# Nanobody substitutions against a Kribbella AAA domain-containing protein

The starting design was a 122-residue nanobody set against the C-terminal helix and neighbouring surface of an AAA domain-containing protein from Kribbella. All structures and binding effects described here were computed, not measured.

Target sequence, possibly a single domain: MTDGPLLIVLTGLPYCGKTTLARALEQEGATVVELDHINRERGFRIEDGVPMAEWPETIRQAEVRIAQSGAEVVVLSWVNPSERDRQRWRDFASARGMRHLVVYLAADQELLDARRSAAVAAPDRHMLSDKVLQRVQRRFQPPTDALVLDATWSTRKQAELVTAAL

Starting nanobody: QVQLQESGGGLVQAGGSLRLSCAASGTTFNIYTMGWYRQAPGKERELVASITSDGITKYADSVKGRFTISRDNAKNTVYLQMNSLKPEDTAVYYCAVSSRLLVYRARDYDYWGQGTQVTVSS

Backbone model:
């Protein structure tokens, strides 16, 4: 029996480790669709925030990329701040015969602060202004229906738990 | 070169028990996931059970409550305790190992044993 393609939907606050997990899976052949990358291609400066009215088009472009990828495993990387956002990806996957799993990287504030401080000292990759970060943190609704992973766990342990849920 | 040796197969009456073992040798890398697959005549190979180095287990629905997978990390050895055996459990049982992050399909296992026959008579 051939398995259908798999969509892993990451959710969590900035600096919780979504990019690290996504990159590790990419090295083993997954395709990563990252909404921040799409926004940069659309001409936005992520550091200054993206207007709320622009997100529907970014999400639509992500959907197109997932649908056209042909990959066996796709990792969708975004904060995914609301249950509505997360449910949209579930509905999208189901409509296309894809298996799906929503994965929440849970981190306390101390960890997020430490990782942000380390990122400021390193080459630019995910540098949000204080204003944008605070807005994202204020709007984030912790999921109640996702696979919950501790953001302090190694990438290998996180992947083992994803495997067990599949 | 990694080599896997299964043992413990044989003929047993329905309701009986068997314990399979598989030792991995020749490895120069960490074996993160070990598993047992089985293949009955005319059927595709199917997962029976898997276990990670941290002890996280997964079982096929058809064996839950009857089979127990365990491993000894120091010996790179995986075990399958099979209780309450049924004629439907008759198959060649294969040990498999992987060092990959996502291991949920047979193709995700890098090395396979040659298999051991389990025959359950009615």
């Amino acid at each position: 029996m051939t398995d259908g393609p798999l969509l892993i939907v990451l959710t969590g606050l900035p600096y919780c480790g979504k990019t690290t997990l996504a990159r590790a899976l990419e090295q083993e052949g997954a395709t990563v669709v990252e909404l921040d990358h799409i926004n940069r291609e659309r001409g936005f400066r992520i550091e200054d925030g993206v207007p709320m009215a622009e997100w529907p088009e970014t999400i639509r472009q992500a959907e197109v990329r997932i649908a056209q990828s042909g990959a066996e495993v796709v990792v969708l990387s975004w904060v995914n701040p609301s249950e509505r956002d997360r449910q949209r990806w579930r509905d999208f996957a189901s409509a296309r015969g894809m298996r799906h799993l929503v994965v929440y990287l849970a981190a306390d504030q101390e960890l997020l602060d430490a990782r942000r401080s380390a990122a400021v000292a390193a080459p630019d990759r995910h540098m949000l202004s204080d204003k944008v970060l605070q807005r994202v943190q204020r709007r984030f609704q912790p999921p109640t229906d996702a696979l919950v992973l501790d953001a302090t766990w190694s990438t290998r342990k996180q992947a083992e738990l994803v495997t067990a849920a599949l | 070169q990694v080599q896997l040796q299964e043992s413990g197969g044989g003929l047993v009456q329905a309701g009986g028990s068997l314990r399979l073992s598989c030792a991995a040798s020749g490895t120069t890398f960490n074996i993160y996931t070990m598993g047992w697959y089985r293949q009955a005549p005319g059927k595709e190979r199917e997962l029976v059970a898997s276990i990670t180095s941290d002890g996280i287990t997964k079982y096929a629905d058809s064996v839950k409550g009857r089979f127990t997978i365990s491993r000894d990390n120091a010996k790179n050895t995986v075990y399958l305790q099979m209780n309450s055996l049924k004629p439907e459990d008759t198959a060649v049982y294969y040990c498999a190992v992987s060092s990959r992050l996502l291991v949920y399909r047979a193709r995700d296992y890098d090395y396979w044993g040659q298999g051991t026959q389990v025959t359950v008579s009615s």

Numbering runs sequentially along each chain, without an antibody scheme. CDR1 and CDR2 met the target's helix at Arg156, Glu160 and Leu161. CDR3 lay against nonpolar target residues, hydrogen-bonded through its backbone to Glu28 and Thr163, and formed salt bridges with Glu72. Each round changed a nanobody residue in the parent, the best design so far.

Round 1. Ser53 to Lys replaced a CDR2 residue that only grazed the target's Glu160. Predicted affinity decreased sharply, and the parent stayed. The variant could not be placed reliably, so perhaps the long lysine lacked room among its neighbours.

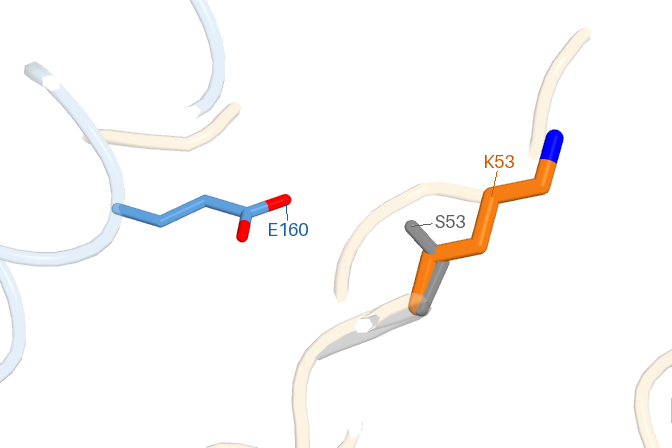
Ser53 to Lys overlaid on the parent's pose near Glu160, with the old side chain gray, the new one orange and target residues blue. The close-ups each come from a single predicted structure, whose polar contacts are dashed; a bond that most other predictions lack is treated as absent in the text.

Round 2. Tyr32 to Asn removed a CDR1 ring that rested on the target's Arg156. Predicted affinity increased, and this became the parent. Asn32 hydrogen-bonded to Arg156, while the nanobody's Leu101 lost contact with Ala24 and its Leu102 traded Val162 for Glu28. A small polar group probably suited this charged patch better.

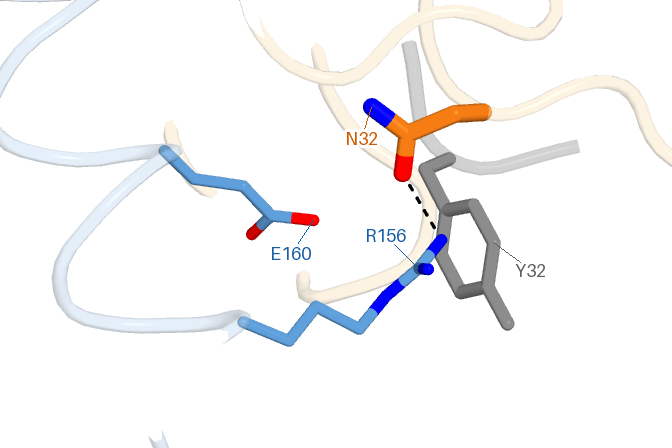
Tyr32 to Asn beside the target's Arg156 and Glu160.

Round 3. Ser53 to Lys was tried on the new parent, where the serine hydrogen-bonded to the target's Arg156. An increase in predicted affinity followed, and the lysine was kept. It only brushed Arg156 and Glu160, and Asn32 lost its bond to Arg156, so direct contacts did not explain the gain. Removing Tyr32 may have made room for a positive charge near Glu160.

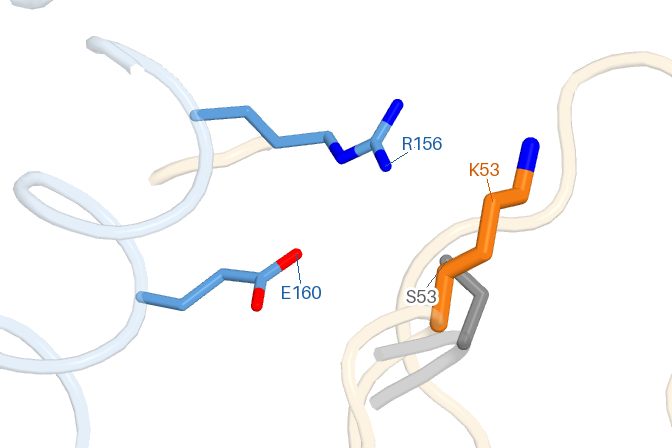
Ser53 to Lys near the target's Arg156 and Glu160.

Round 4. Arg105 to Tyr altered a CDR3 residue salt-bridged to the target's Glu72. The variant was dropped after a large decrease in predicted affinity. No dependable binding mode emerged, plausibly because a neutral ring could not replace the charge pairing.

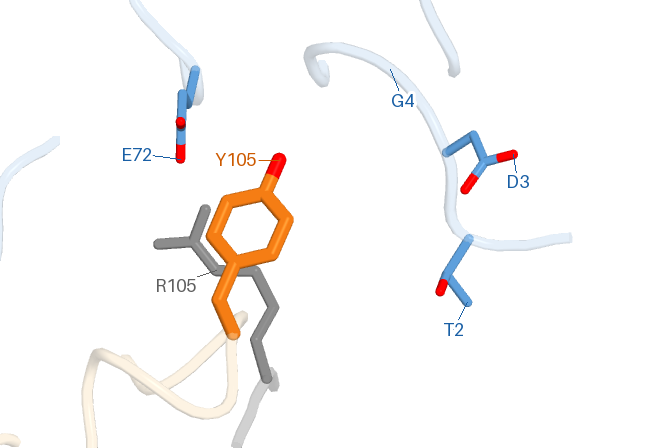
Arg105 to Tyr with the target's Thr2, Asp3, Gly4 and Glu72.

Round 5. Leu101 to Phe enlarged a CDR3 side chain lying against the target's Glu28, Arg156 and Ala159. Predicted affinity decreased greatly, leaving the parent in place. The backbone bonds to Glu28 and Thr163 survived, but the ring touched Glu160 instead of Arg156, and Asn32 lost a hydrogen bond to Glu160. Although neighbouring Arg100 and Leu102 gained contact with Glu28, the ring probably fitted poorly between the helices.

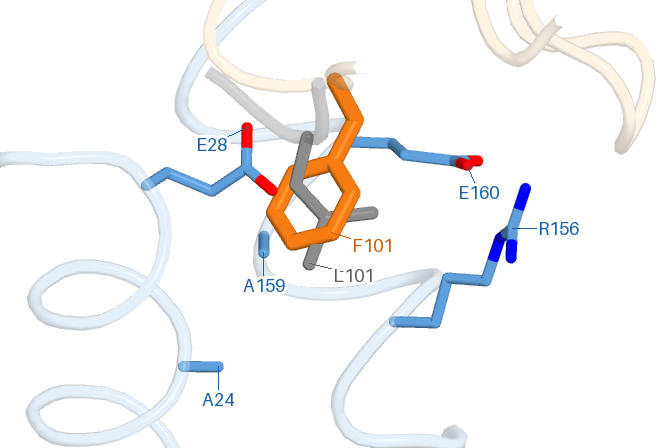
Leu101 to Phe among the target's Ala24, Glu28, Arg156, Ala159 and Glu160.

Round 6. Thr52 to Asn changed a CDR2 residue that sat against the target's Glu160 and hydrogen-bonded to it. A steep decrease in predicted affinity ruled it out. The variant's placement was uncertain, and the longer amide may have missed the geometry that the hydroxyl provided.

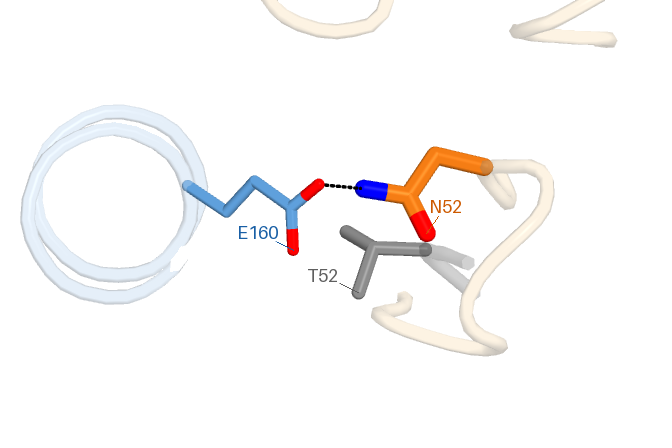
Thr52 to Asn beside the target's Glu160.

Round 7. Tyr104 to Lys replaced a CDR3 ring nestled against the target's Leu6 and Leu166. Predicted affinity decreased heavily, and the tyrosine stayed. No convincing complex was obtained; a flexible, charged chain was presumably a poor cover for these leucines.

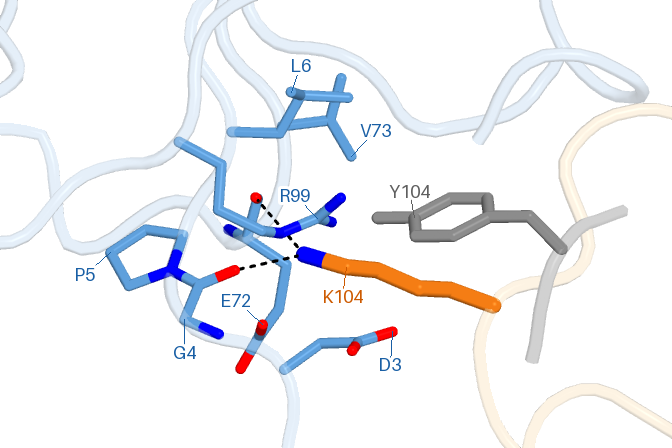
Tyr104 to Lys with target residues including Leu6, Glu72, Val73 and Arg99.

Round 8. Thr33 to Ile changed a CDR1 residue with no consistent target contact. The result was an increase in predicted affinity and a new parent. Ile33 barely reached the target's Thr163, but Leu101 regained Ala24, and Leu102 regained Val162 and formed a backbone bond to Glu28. Asn32 lost its bond to Glu160. The isoleucine may have acted indirectly by helping to seat CDR3.

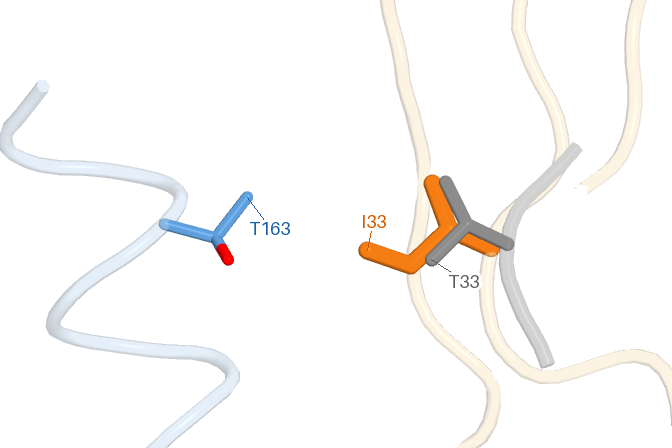
Thr33 to Ile near the target's Thr163.

Round 9. Leu101 to Ala shortened a side chain now enclosed by the target's Ala24, Glu28, Arg156 and Ala159. Predicted affinity showed a large decrease, so the parent stood. The model found no trustworthy arrangement, likely because a methyl group left the pocket underfilled.

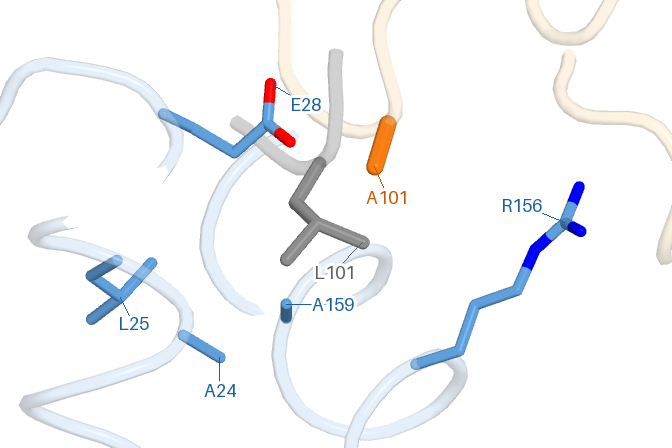
Leu101 to Ala among the target's Ala24, Leu25, Glu28, Arg156 and Ala159.

Round 10. Thr52 to Ala removed the hydroxyl that bonded to the target's Glu160. This decreased predicted affinity sharply and was not kept. The binding orientation was unresolved, consistent with a need for that hydrogen bond.

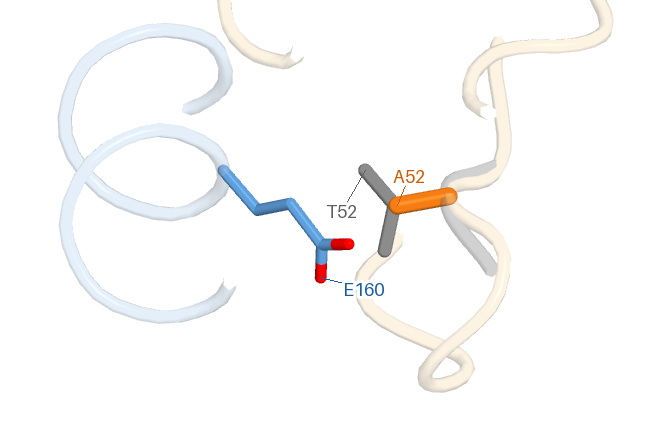
Thr52 to Ala overlaid on the parent's pose beside the target's Glu160.

Round 11. Thr52 to Ser removed only a methyl group from the same partner of Glu160. Predicted affinity was essentially unchanged, and the parent was retained. Serine preserved the hydrogen bond and close contact. Together with the Asn and Ala results, this suggested that a hydroxyl at short reach was what mattered.

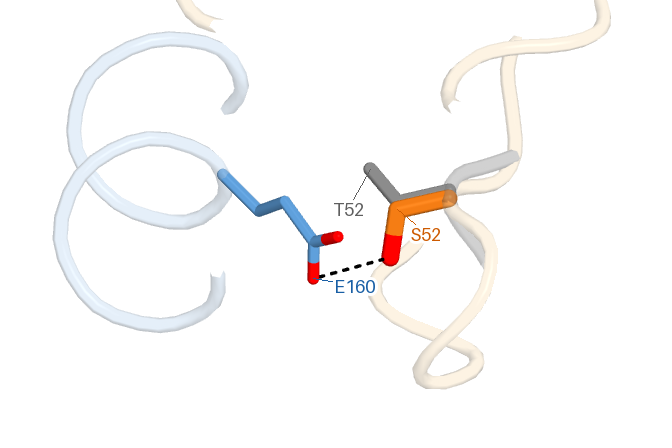
Thr52 to Ser beside the target's Glu160.

Round 12. Asn32 to Tyr restored the original ring where asparagine now only skimmed the target's Arg156 and Glu160. Predicted affinity decreased steeply, and Asn32 remained. The variant had no reliable placement. As in round 1, it combined Tyr32 with Lys53, suggesting that these side chains competed for space.

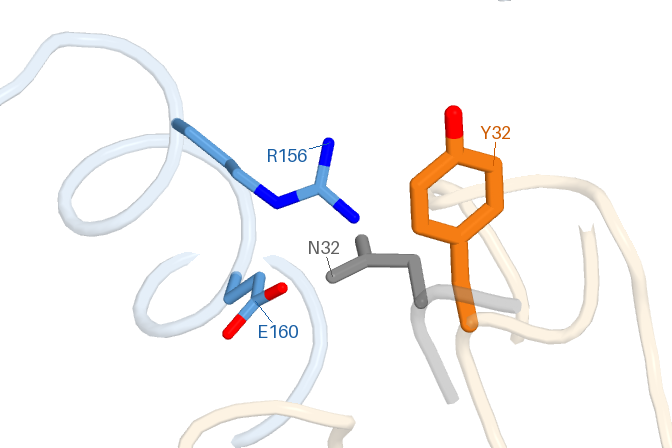
Asn32 to Tyr near the target's Arg156 and Glu160.

Round 13. Leu101 to Asn put a polar group of similar size into the pocket lined by the target's Ala24 and Ala159. With predicted affinity greatly decreased, it was discarded. No clear binding mode appeared, probably because the pocket needed a nonpolar occupant.

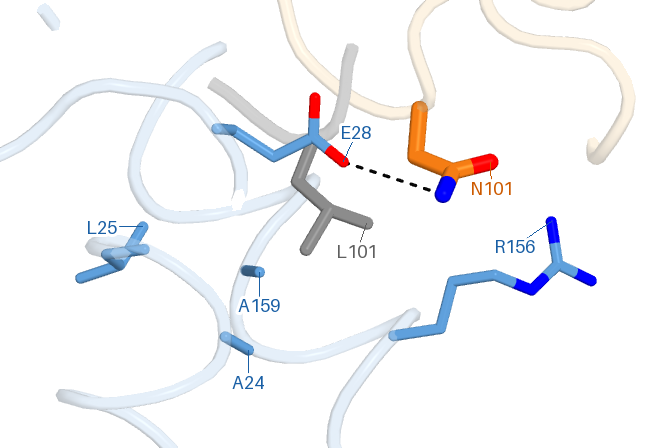
Leu101 to Asn among the target's Ala24, Leu25, Glu28, Arg156 and Ala159.

Round 14. Leu101 to Phe revisited that pocket, now with Ile33 in the parent. The decrease in predicted affinity was large, and leucine stayed. This time the complex could not be modelled with confidence, supporting the idea that a rigid ring was too bulky.

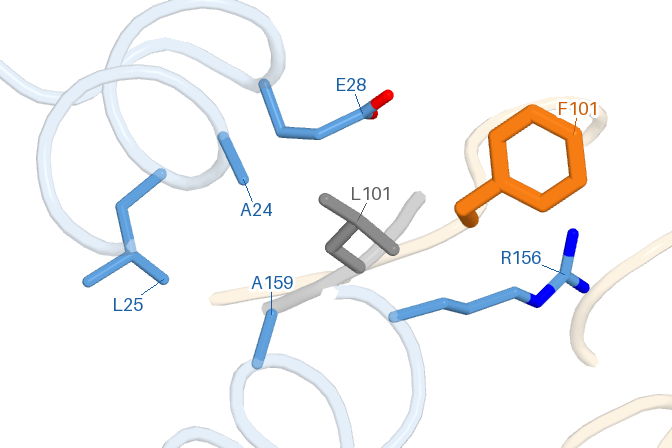
Leu101 to Phe among the target's Ala24, Leu25, Glu28, Arg156 and Ala159.

Round 15. Asp54 to Gln neutralised a CDR2 residue that lay against the target's like-charged Glu160 and, in this parent, formed a salt bridge with Arg156. Predicted affinity decreased by a wide margin, so aspartate was kept. Gln54 touched Lys157 and Glu160, with a backbone bond to the latter. Asn32 bonded to Arg156 again, while Tyr104 lost contact with Val73. The salt bridge was apparently worth more than relief from repulsion.

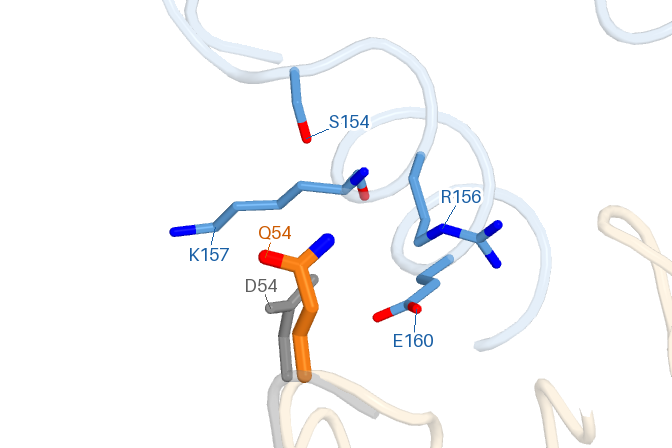
Asp54 to Gln with the target's Ser154, Arg156, Lys157 and Glu160.

Round 16. Arg105 to Leu replaced a side chain that touched the target's Thr2 and paired with Glu72. Predicted affinity decreased sharply, and the parent stood. As with tyrosine here, no credible complex resulted, again pointing to a need for positive charge.

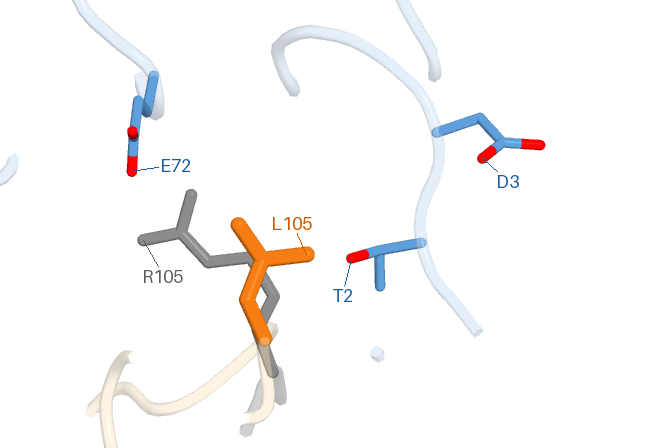
Arg105 to Leu with the target's Thr2, Asp3 and Glu72.

The best design came from round 8 and carried Tyr32 to Asn, Thr33 to Ile and Ser53 to Lys. Its predicted affinity was far above that of the start, although the modelled interface was only moderately confident.

Final nanobody: QVQLQESGGGLVQAGGSLRLSCAASGTTFNINIMGWYRQAPGKERELVASITKDGITKYADSVKGRFTISRDNAKNTVYLQMNSLKPEDTAVYYCAVSSRLLVYRARDYDYWGQGTQVTVSS

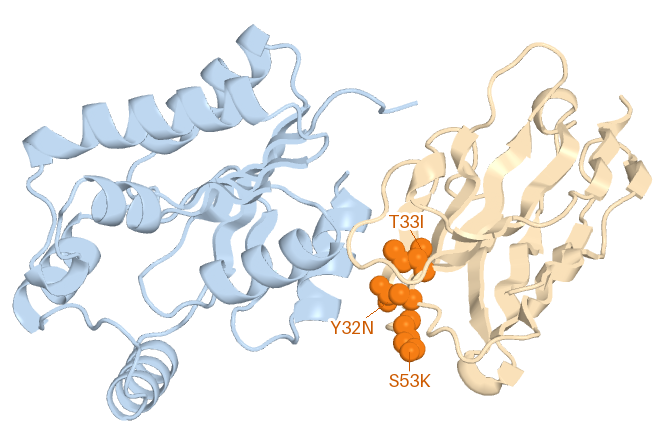
The final complex, with the target pale blue, the nanobody pale orange and the substituted side chains as orange spheres.

The predictions favored a binder anchored through CDR3 and CDR2. In CDR3, this meant leucine at 101 in the pocket by the target's Ala24 and Ala159, tyrosine at 104 over Leu6, Val73 and Leu166, and arginine at 105 against Glu72. The loop's backbone bonds to Glu28 and Thr163 and Arg107's salt bridges to Asp3 and Glu72 also featured, though their worth was not tested separately. In CDR2, the predictions favored Thr or Ser at 52 for the target's Glu160 and aspartate at 54 for Arg156. At the rim, they preferred Asn32, Ile33 and, once Tyr32 was gone, Lys53. They disfavored a smaller, polar or aromatic residue at 101, lysine at 104, loss of the hydroxyl at 52 or the charge at 54 or 105, and Tyr32 alongside Lys53.